A proline in a loop just beyond a helix is the most distinctive residue of this site on a winged helix-turn-helix transcriptional regulator from Bacillus. Around it lie a histidine, an arginine and several small helical residues. The binder is a nanobody.

Target sequence: MTDIYRALADPHRRRILQMLSQHERTQSDLVAAFPISQPAIKKHIAILKEEELIEERRQGKFVFYRLNEKVYQYHFEKLKHEMELVLDDKLGRLKNYLEKGE

Starting nanobody: QVQLQESGGGLVQAGGSLRLSCAASGNFSYIGSMGWYRQAPGKERELVAGIASDGFTSYADSVKGRFTISRDNAKNTVYLQMNSLKPEDTAVYYCAVKALLSEDSPEAYEYWGQGTQVTVSS

Modelled complex:
């Protein structure tokens, strides 16, 4: 798990995650869904797997992918917290200003 | 198998408009993404516009703001509205679709139209 921000920067990868948030999908469903090359889609899938954002399972001749909700939620909460620290610093400065001005 | 019927090409003056259509028919379980590619003489084929099965669109930088892709899923038809046409848009335009032929097959297949000539005169 190396760089979640790089993994999420590509709009196709974000779209794949959105599709998988709805339900599990086969590899062929994902390849068929996008107007880019099959190797390009497979590369996007590989990047998402490397970051553990999606999980693979095999059933017969089909390959299925699903969103790893725990990993996704972990990174979402981590990013949300980092953003809140920025906002809290700005709100703290405003609060100090208002209290001093009284 | 999937057959693609393209229409709407032709000759138009610079600044004009054309609307391309491509209907997919035949024996398939599901039509996924649909798109338009073009190839000018001596150049590589390039994606002009694509529309994913869920409606997400992509455009070449050279056509953004001038071209609009859309699809009618009930008719399995993709459209390309081309406005503000330039001589540089002159090319053969190809419809392409991805399809799943059967629920029992784990493979997606890509199908191409015969191409339609678009010529923009100055």
């Amino acid at each position: 798990m190396t760089d979640i921000y790089r993994a999420l920067a590509d709009p196709h990868r974000r779209r794949i995650l959105q599709m998988l948030s709805q339900h599990e999908r086969t590899q062929s469903d994902l390849v068929a869904a996008f107007p880019i090359s099959q190797p390009a889609i497979k590369k996007h899938i590989a990047i998402l797997k490397e970051e553990e954002l999606i999980e693979e399972r095999r059933q017969g001749k089909f390959v299925f992918y699903r969103l790893n909700e725990k990993v996704y939620q972990y990174h979402f909460e981590k990013l949300k917290h980092e953003m809140e620290l920025v906002l809290d610093d700005k709100l703290g400065r405003l609060k100090n200003y208002l209290e001093k001005g009284e | 198998q999937v057959q693609l019927q393209e229409s709407g090409g032709g000759l138009v003056q610079a600044g004009g408009s054309l609307r391309l259509s491509c209907a997919a028919s035949g024996n398939f379980s599901y039509i996924g993404s649909m798109g338009w590619y073009r190839q000018a003489p001596g150049k590589e084929r390039e994606l002009v516009a694509g529309i994913a099965s869920d409606g997400f669109t992509s455009y070449a930088d050279s056509v953004k703001g001038r071209f609009t892709i859309s699809r009618d899923n009930a008719k399995n038809t993709v459209y390309l509205q081309m406005n503000s046409l330039k001589p540089e848009d002159t090319a053969v335009y190809y419809c392409a679709v991805k399809a799943l032929l059967s629920e029992d097959s784990p493979e997606a297949y890509e199908y191409w139209g015969q191409g339609t000539q678009v010529t923009v005169s100055s």

Numbering is sequential along each chain, with no antibody scheme, and the proline is target P35. All structures and binding effects here are predicted by computation; none is measured in a laboratory. Each design edits the baseline, the best nanobody so far.

## Design 1: F56I

Problem: In CDR2, F56 rests against target R15. Is F56I a neutral change for predicted binding?

Solution: Yes, neutral, and the baseline stays. Isoleucine also lies against R15, which suggests that this contact does not require an aromatic ring.

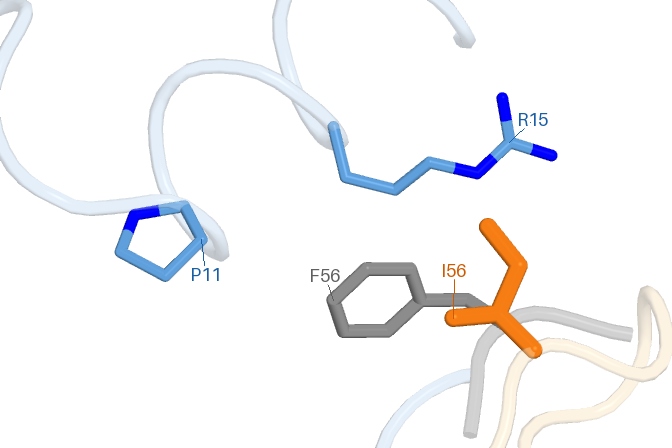
F56I beside target P11 and R15, with the old side chain gray, the new one orange and target residues blue. Throughout, dashed lines are the polar contacts of just the one model drawn; the text follows the consensus of the predictions, so the two can differ.

## Design 2: D54K

Problem: D54 in CDR2 forms a salt bridge with target R15. True or false: with D54K, the nanobody is no longer predicted to bind as well as the baseline.

Solution: True, it is expected to bind less well, so D54 stays. No reliable bound structure emerges. The likely cause is that lysine removes the salt bridge and brings two positive charges together.

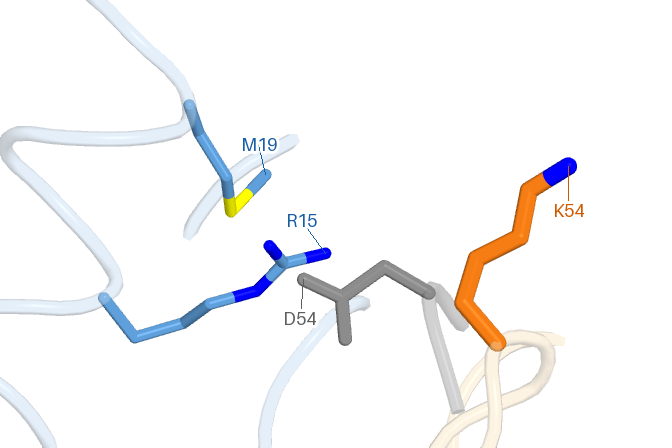
D54K with target R15 and M19.

## Design 3: E107L

Problem: E107 in CDR3 only grazes target S28. Is the E107L variant predicted to bind worse?

Solution: No, about equally, and the edit is set aside. Leucine grazes S28 too, so the position probably sits too far out for this change in chemistry to matter.

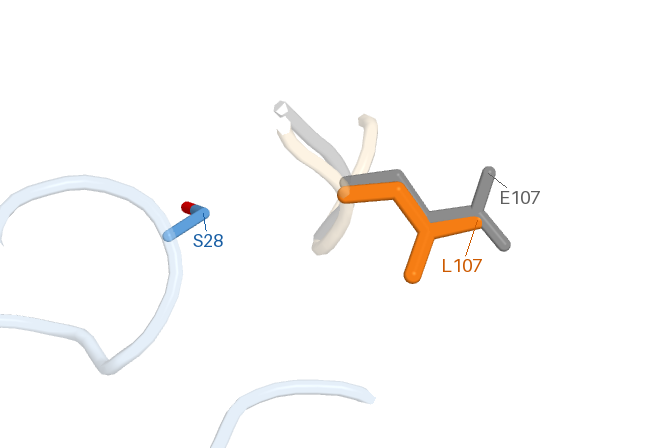
E107L with target S28.

## Design 4: D104N

Problem: D104 in CDR3 makes a backbone hydrogen bond to target K61. Is D104N neutral as far as computed binding goes?

Solution: Yes, and the baseline is unchanged. N104 loses that bond and merely brushes target F62. Meanwhile, binder F56 gains contact with target H12 and F34, and binder S105 gains a backbone hydrogen bond to target S28. These shifts may offset one another.

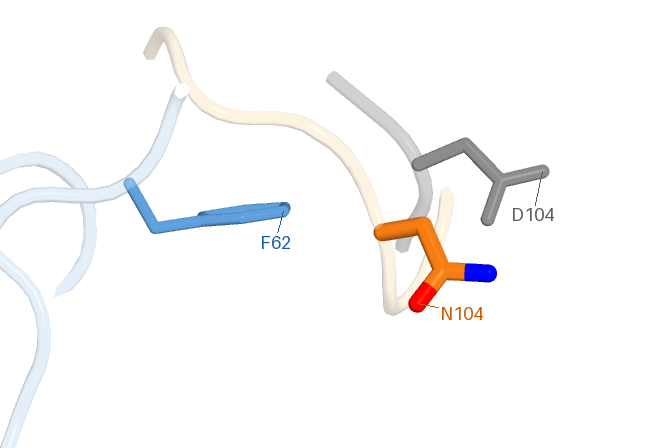
D104N with target F62.

## Design 5: F56Y

Problem: Binder F56 lies against target R15, and tyrosine adds a hydroxyl to its ring. True or false: with F56Y, predicted binding falls below the baseline's.

Solution: False; it improves, and F56Y joins the baseline. Y56 keeps the R15 contact, adds packing against target H12 and F34, and hydrogen-bonds to H12. Framework residue Y37 loses its hydrogen bond to the backbone of target P35. A ring with a polar tip plausibly suits this mixed aromatic and polar patch.

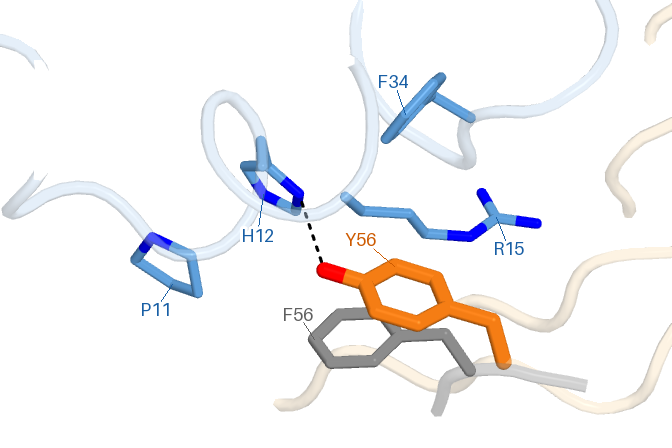
F56Y with target P11, H12, R15 and F34.

## Design 6: L100T

Problem: L100 in CDR3 sits against target S28 and A32. Is the L100T variant expected to bind worse?

Solution: Yes, worse, so leucine stays. Threonine only skims S28, and binder A108 loses contact with target V31. The shorter, more polar side chain probably covers this face of the helix less well.

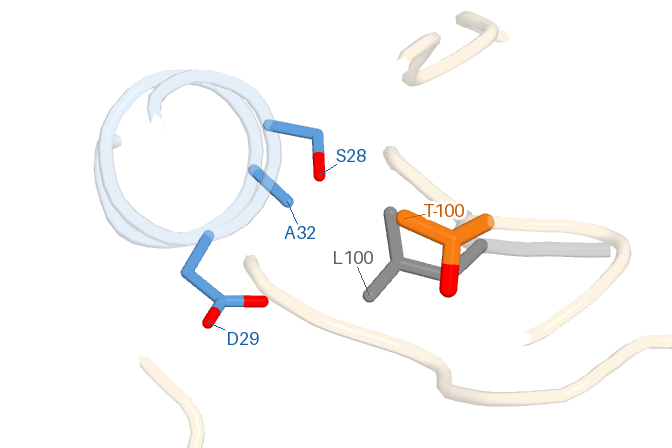
L100T with target S28, D29 and A32.

## Design 7: K98L

Problem: K98 in CDR3 hydrogen-bonds to the backbone of target V31, F34 and I36, and lies against V31 and A32. Is K98L neutral for predicted binding?

Solution: No, it is highly detrimental, and K98 stays. The variant cannot be placed on the target with confidence. Lysine's ammonium group likely caps the backbone carbonyls exposed where the helix gives way to the loop, whereas leucine's side chain has no hydrogen bond to offer.

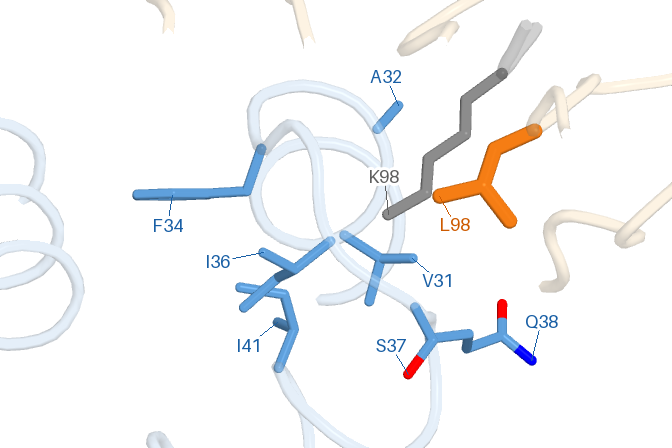
K98L with target V31, A32, F34, I36 and their neighbours.

## Design 8: Y56Q

Problem: Binder Y56 contacts target H12, R15 and F34, with a hydrogen bond to H12. True or false: Y56Q leaves modelled binding weaker than the baseline's.

Solution: True, it is weaker, and tyrosine stays. Q56 touches and hydrogen-bonds to R15 but gives up H12 and F34. Binder Y37 regains its bond to target P35, and binder S53 forms a backbone-to-backbone bond with target A33. Apparently these additions do not make up for the ring's broad surface.

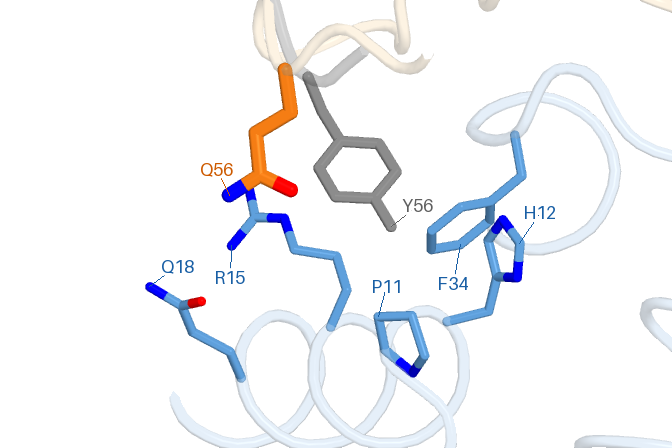
Y56Q with target P11, H12, R15, Q18 and F34.

## Design 9: I51L

Problem: I51 in CDR2 scarcely reaches target P35. Is the I51L variant predicted to bind worse?

Solution: No, about equally, so the baseline stands. L51 is just as marginal. Binder Y37 bonds to target P35, and binder S53 touches and bonds to target A33, while binder Y56 loses target H12 and F34. The gains and losses may cancel.

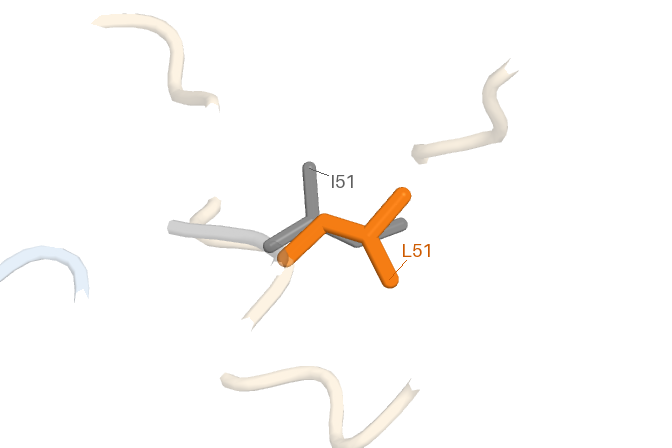
I51L, with no target residue close enough to be drawn.

## Design 10: S33D

Problem: S33 in CDR1 shares a backbone-to-backbone hydrogen bond with target A32. It also bonds to the backbone of A32 and F34 and nestles against F34 and P35. Is S33D neutral for computed binding?

Solution: No, it is severely detrimental, and serine stays. No trustworthy complex is predicted. Aspartate is larger, negatively charged and unable to donate serine's hydrogen bonds, so it probably crowds and repels the target's carbonyl oxygens.

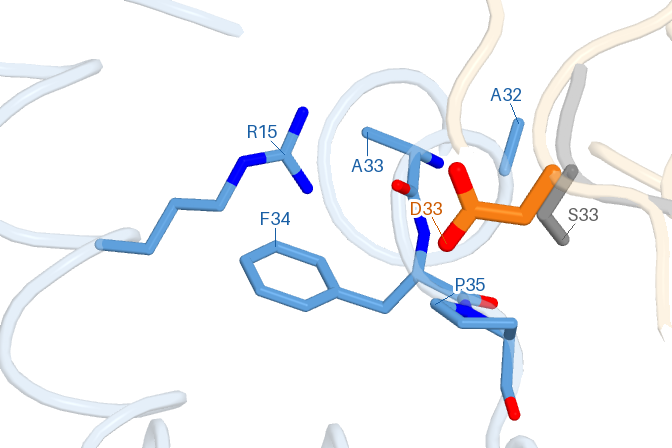
S33D laid onto the baseline's pose, with target R15, A32, A33, F34 and P35.

## Design 11: S105M

Problem: S105 in CDR3 makes a backbone hydrogen bond to target S28. True or false: with S105M, the nanobody is no longer expected to bind as well as the baseline.

Solution: False; it is predicted to bind about as well, and the baseline remains. Methionine loses the bond and only brushes target F62, suggesting that this position contributes little.

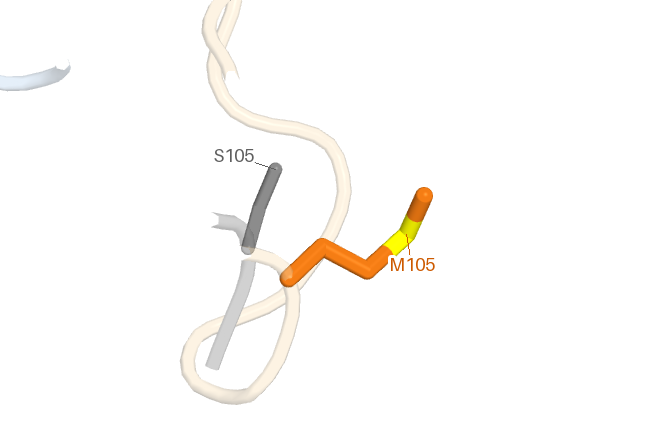
S105M, with no target residue near enough to be shown.

## Design 12: A108V

Problem: A108 in CDR3 rests on target S28, V31 and A32. Is the A108V variant predicted to bind worse?

Solution: No, better, and A108V is carried forward with F56Y. Valine meets the same residues, and its extra methyl groups probably fill the space against the helix more fully. Binder Y37 regains its bond to target P35, and binder P106 adds a backbone bond to target S28. However, binder Y56 loses target H12, and binder L100 loosens from S28.

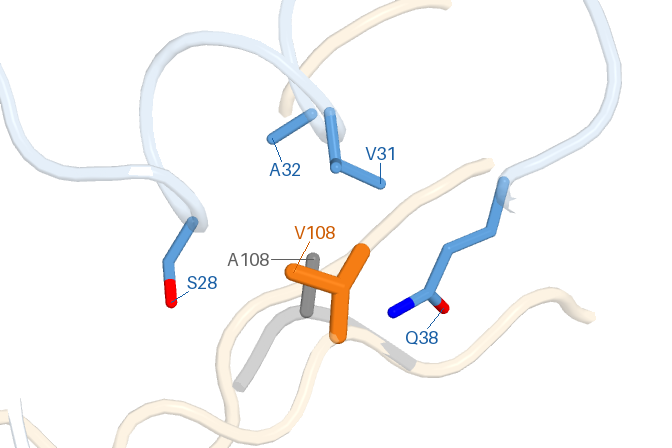
A108V with target S28, V31, A32 and Q38.

## Design 13: L100Y

Problem: Binder L100 now only grazes target S28. Is L100Y a neutral change for modelled binding?

Solution: No, it is detrimental, so leucine stays. Tyrosine gains a hydrogen bond to target D29, so the contacts do not explain the loss. Since threonine also fares worse, leucine's size or nonpolar character may matter.

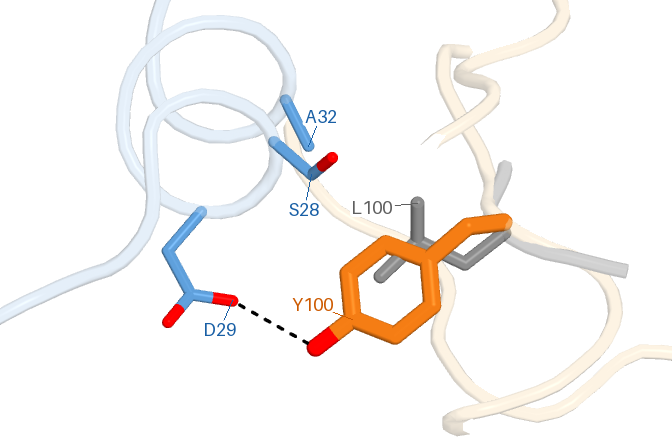
L100Y with target S28, D29 and A32.

## Design 14: S33G

Problem: Binder S33 bonds to the backbone of target A32 and F34 and touches F34 and P35. True or false: with S33G, predicted binding falls short of the baseline's.

Solution: True, it weakens, and serine is kept. Glycine retains only the backbone-to-backbone bond with A32. Binder Y37 loses its bond to target P35, though binder Y30 now meets target A32 and binder Y56 recovers target H12. Together with S33D, this suggests a need for a small hydrogen-bond donor.

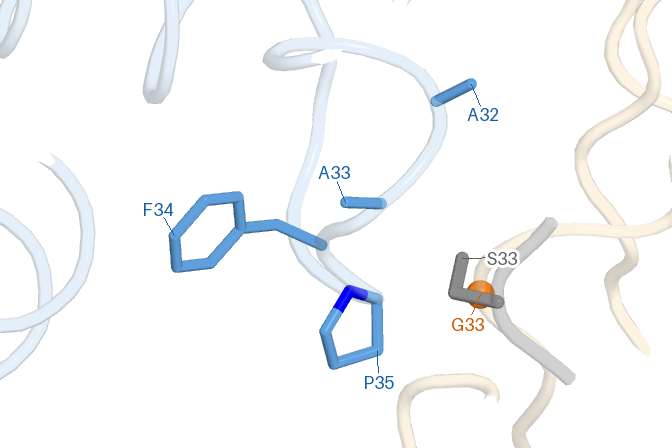
S33G with target A32, A33, F34 and P35.

## Design 15: S58E

Problem: S58 in CDR2 makes only glancing contact with target H12 and P35. Is the S58E variant expected to bind worse?

Solution: No, better, and S58E enters the baseline. Glutamate hydrogen-bonds to H12 and lies against P35. Its length probably lets the carboxylate reach the histidine while its methylene groups cover the proline ring.

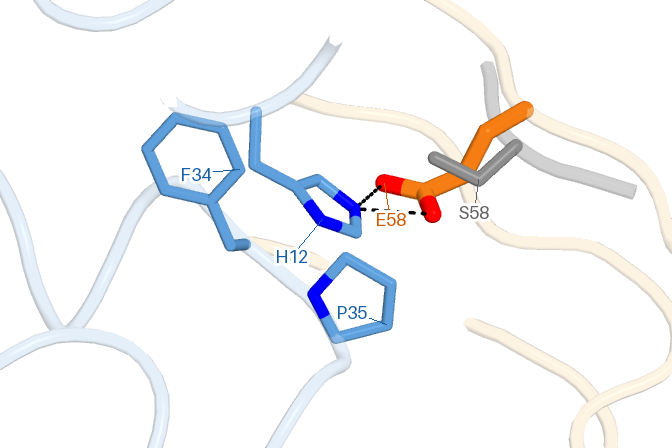
S58E with target H12, F34 and P35.

## Design 16: K98Q

Problem: Binder K98 bonds to the backbone of target V31, F34 and I36 and touches A32. Is K98Q neutral as far as predicted binding goes?

Solution: No, it is detrimental, and lysine stays. Glutamine keeps the A32 contact but bonds only to I36. Binder E58 gains packing against target H12, and binder V108 a backbone bond to target Q38. A neutral amide seems to do part of lysine's job, consistent with the larger loss for leucine.

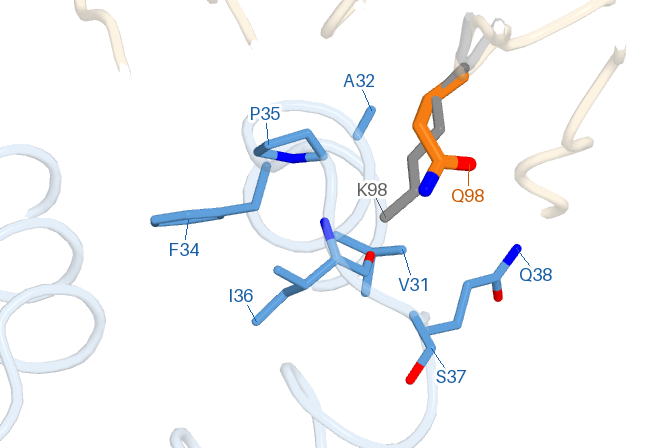
K98Q with target V31, A32, F34, I36 and their neighbours.

## The resulting nanobody

The best design is F56Y/S58E/A108V. It is predicted to bind far better than the starting nanobody, and its interface is modelled with confidence.

Final sequence: QVQLQESGGGLVQAGGSLRLSCAASGNFSYIGSMGWYRQAPGKERELVAGIASDGYTEYADSVKGRFTISRDNAKNTVYLQMNSLKPEDTAVYYCAVKALLSEDSPEVYEYWGQGTQVTVSS

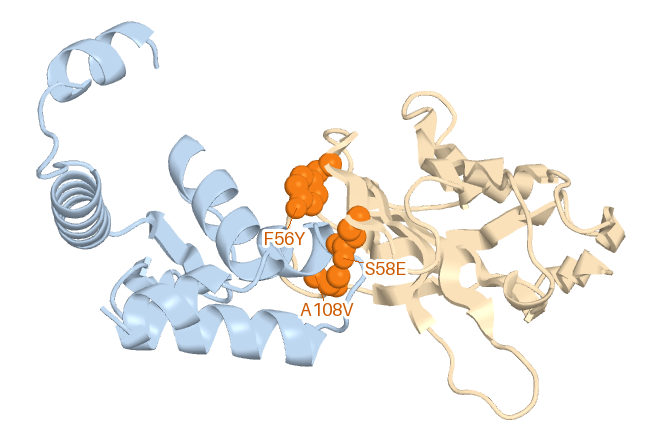
The final complex, with the target pale blue, the binder pale orange and the side chains of F56Y/S58E/A108V as orange spheres.

## What this target wants

The predictions favor hydrogen-bond donors facing the target backbone from V31 to I36: a small serine at binder position 33 and a long, charged lysine at 98. Near target H12 and R15, they favor aspartate at 54 for the salt bridge, tyrosine at 56 against the arginine, and glutamate at 58 to reach the histidine and P35. Along the helix carrying target S28 to A32, they favor moderate nonpolar bulk, with valine at 108 and leucine at 100.

The edits tried at binder positions 51, 104, 105 and 107 make little predicted difference. The changes to avoid are a positive charge at 54, glutamine at 56, threonine or tyrosine at 100, and above all the loss of the donors at 33 and 98, where aspartate and leucine respectively cost the most.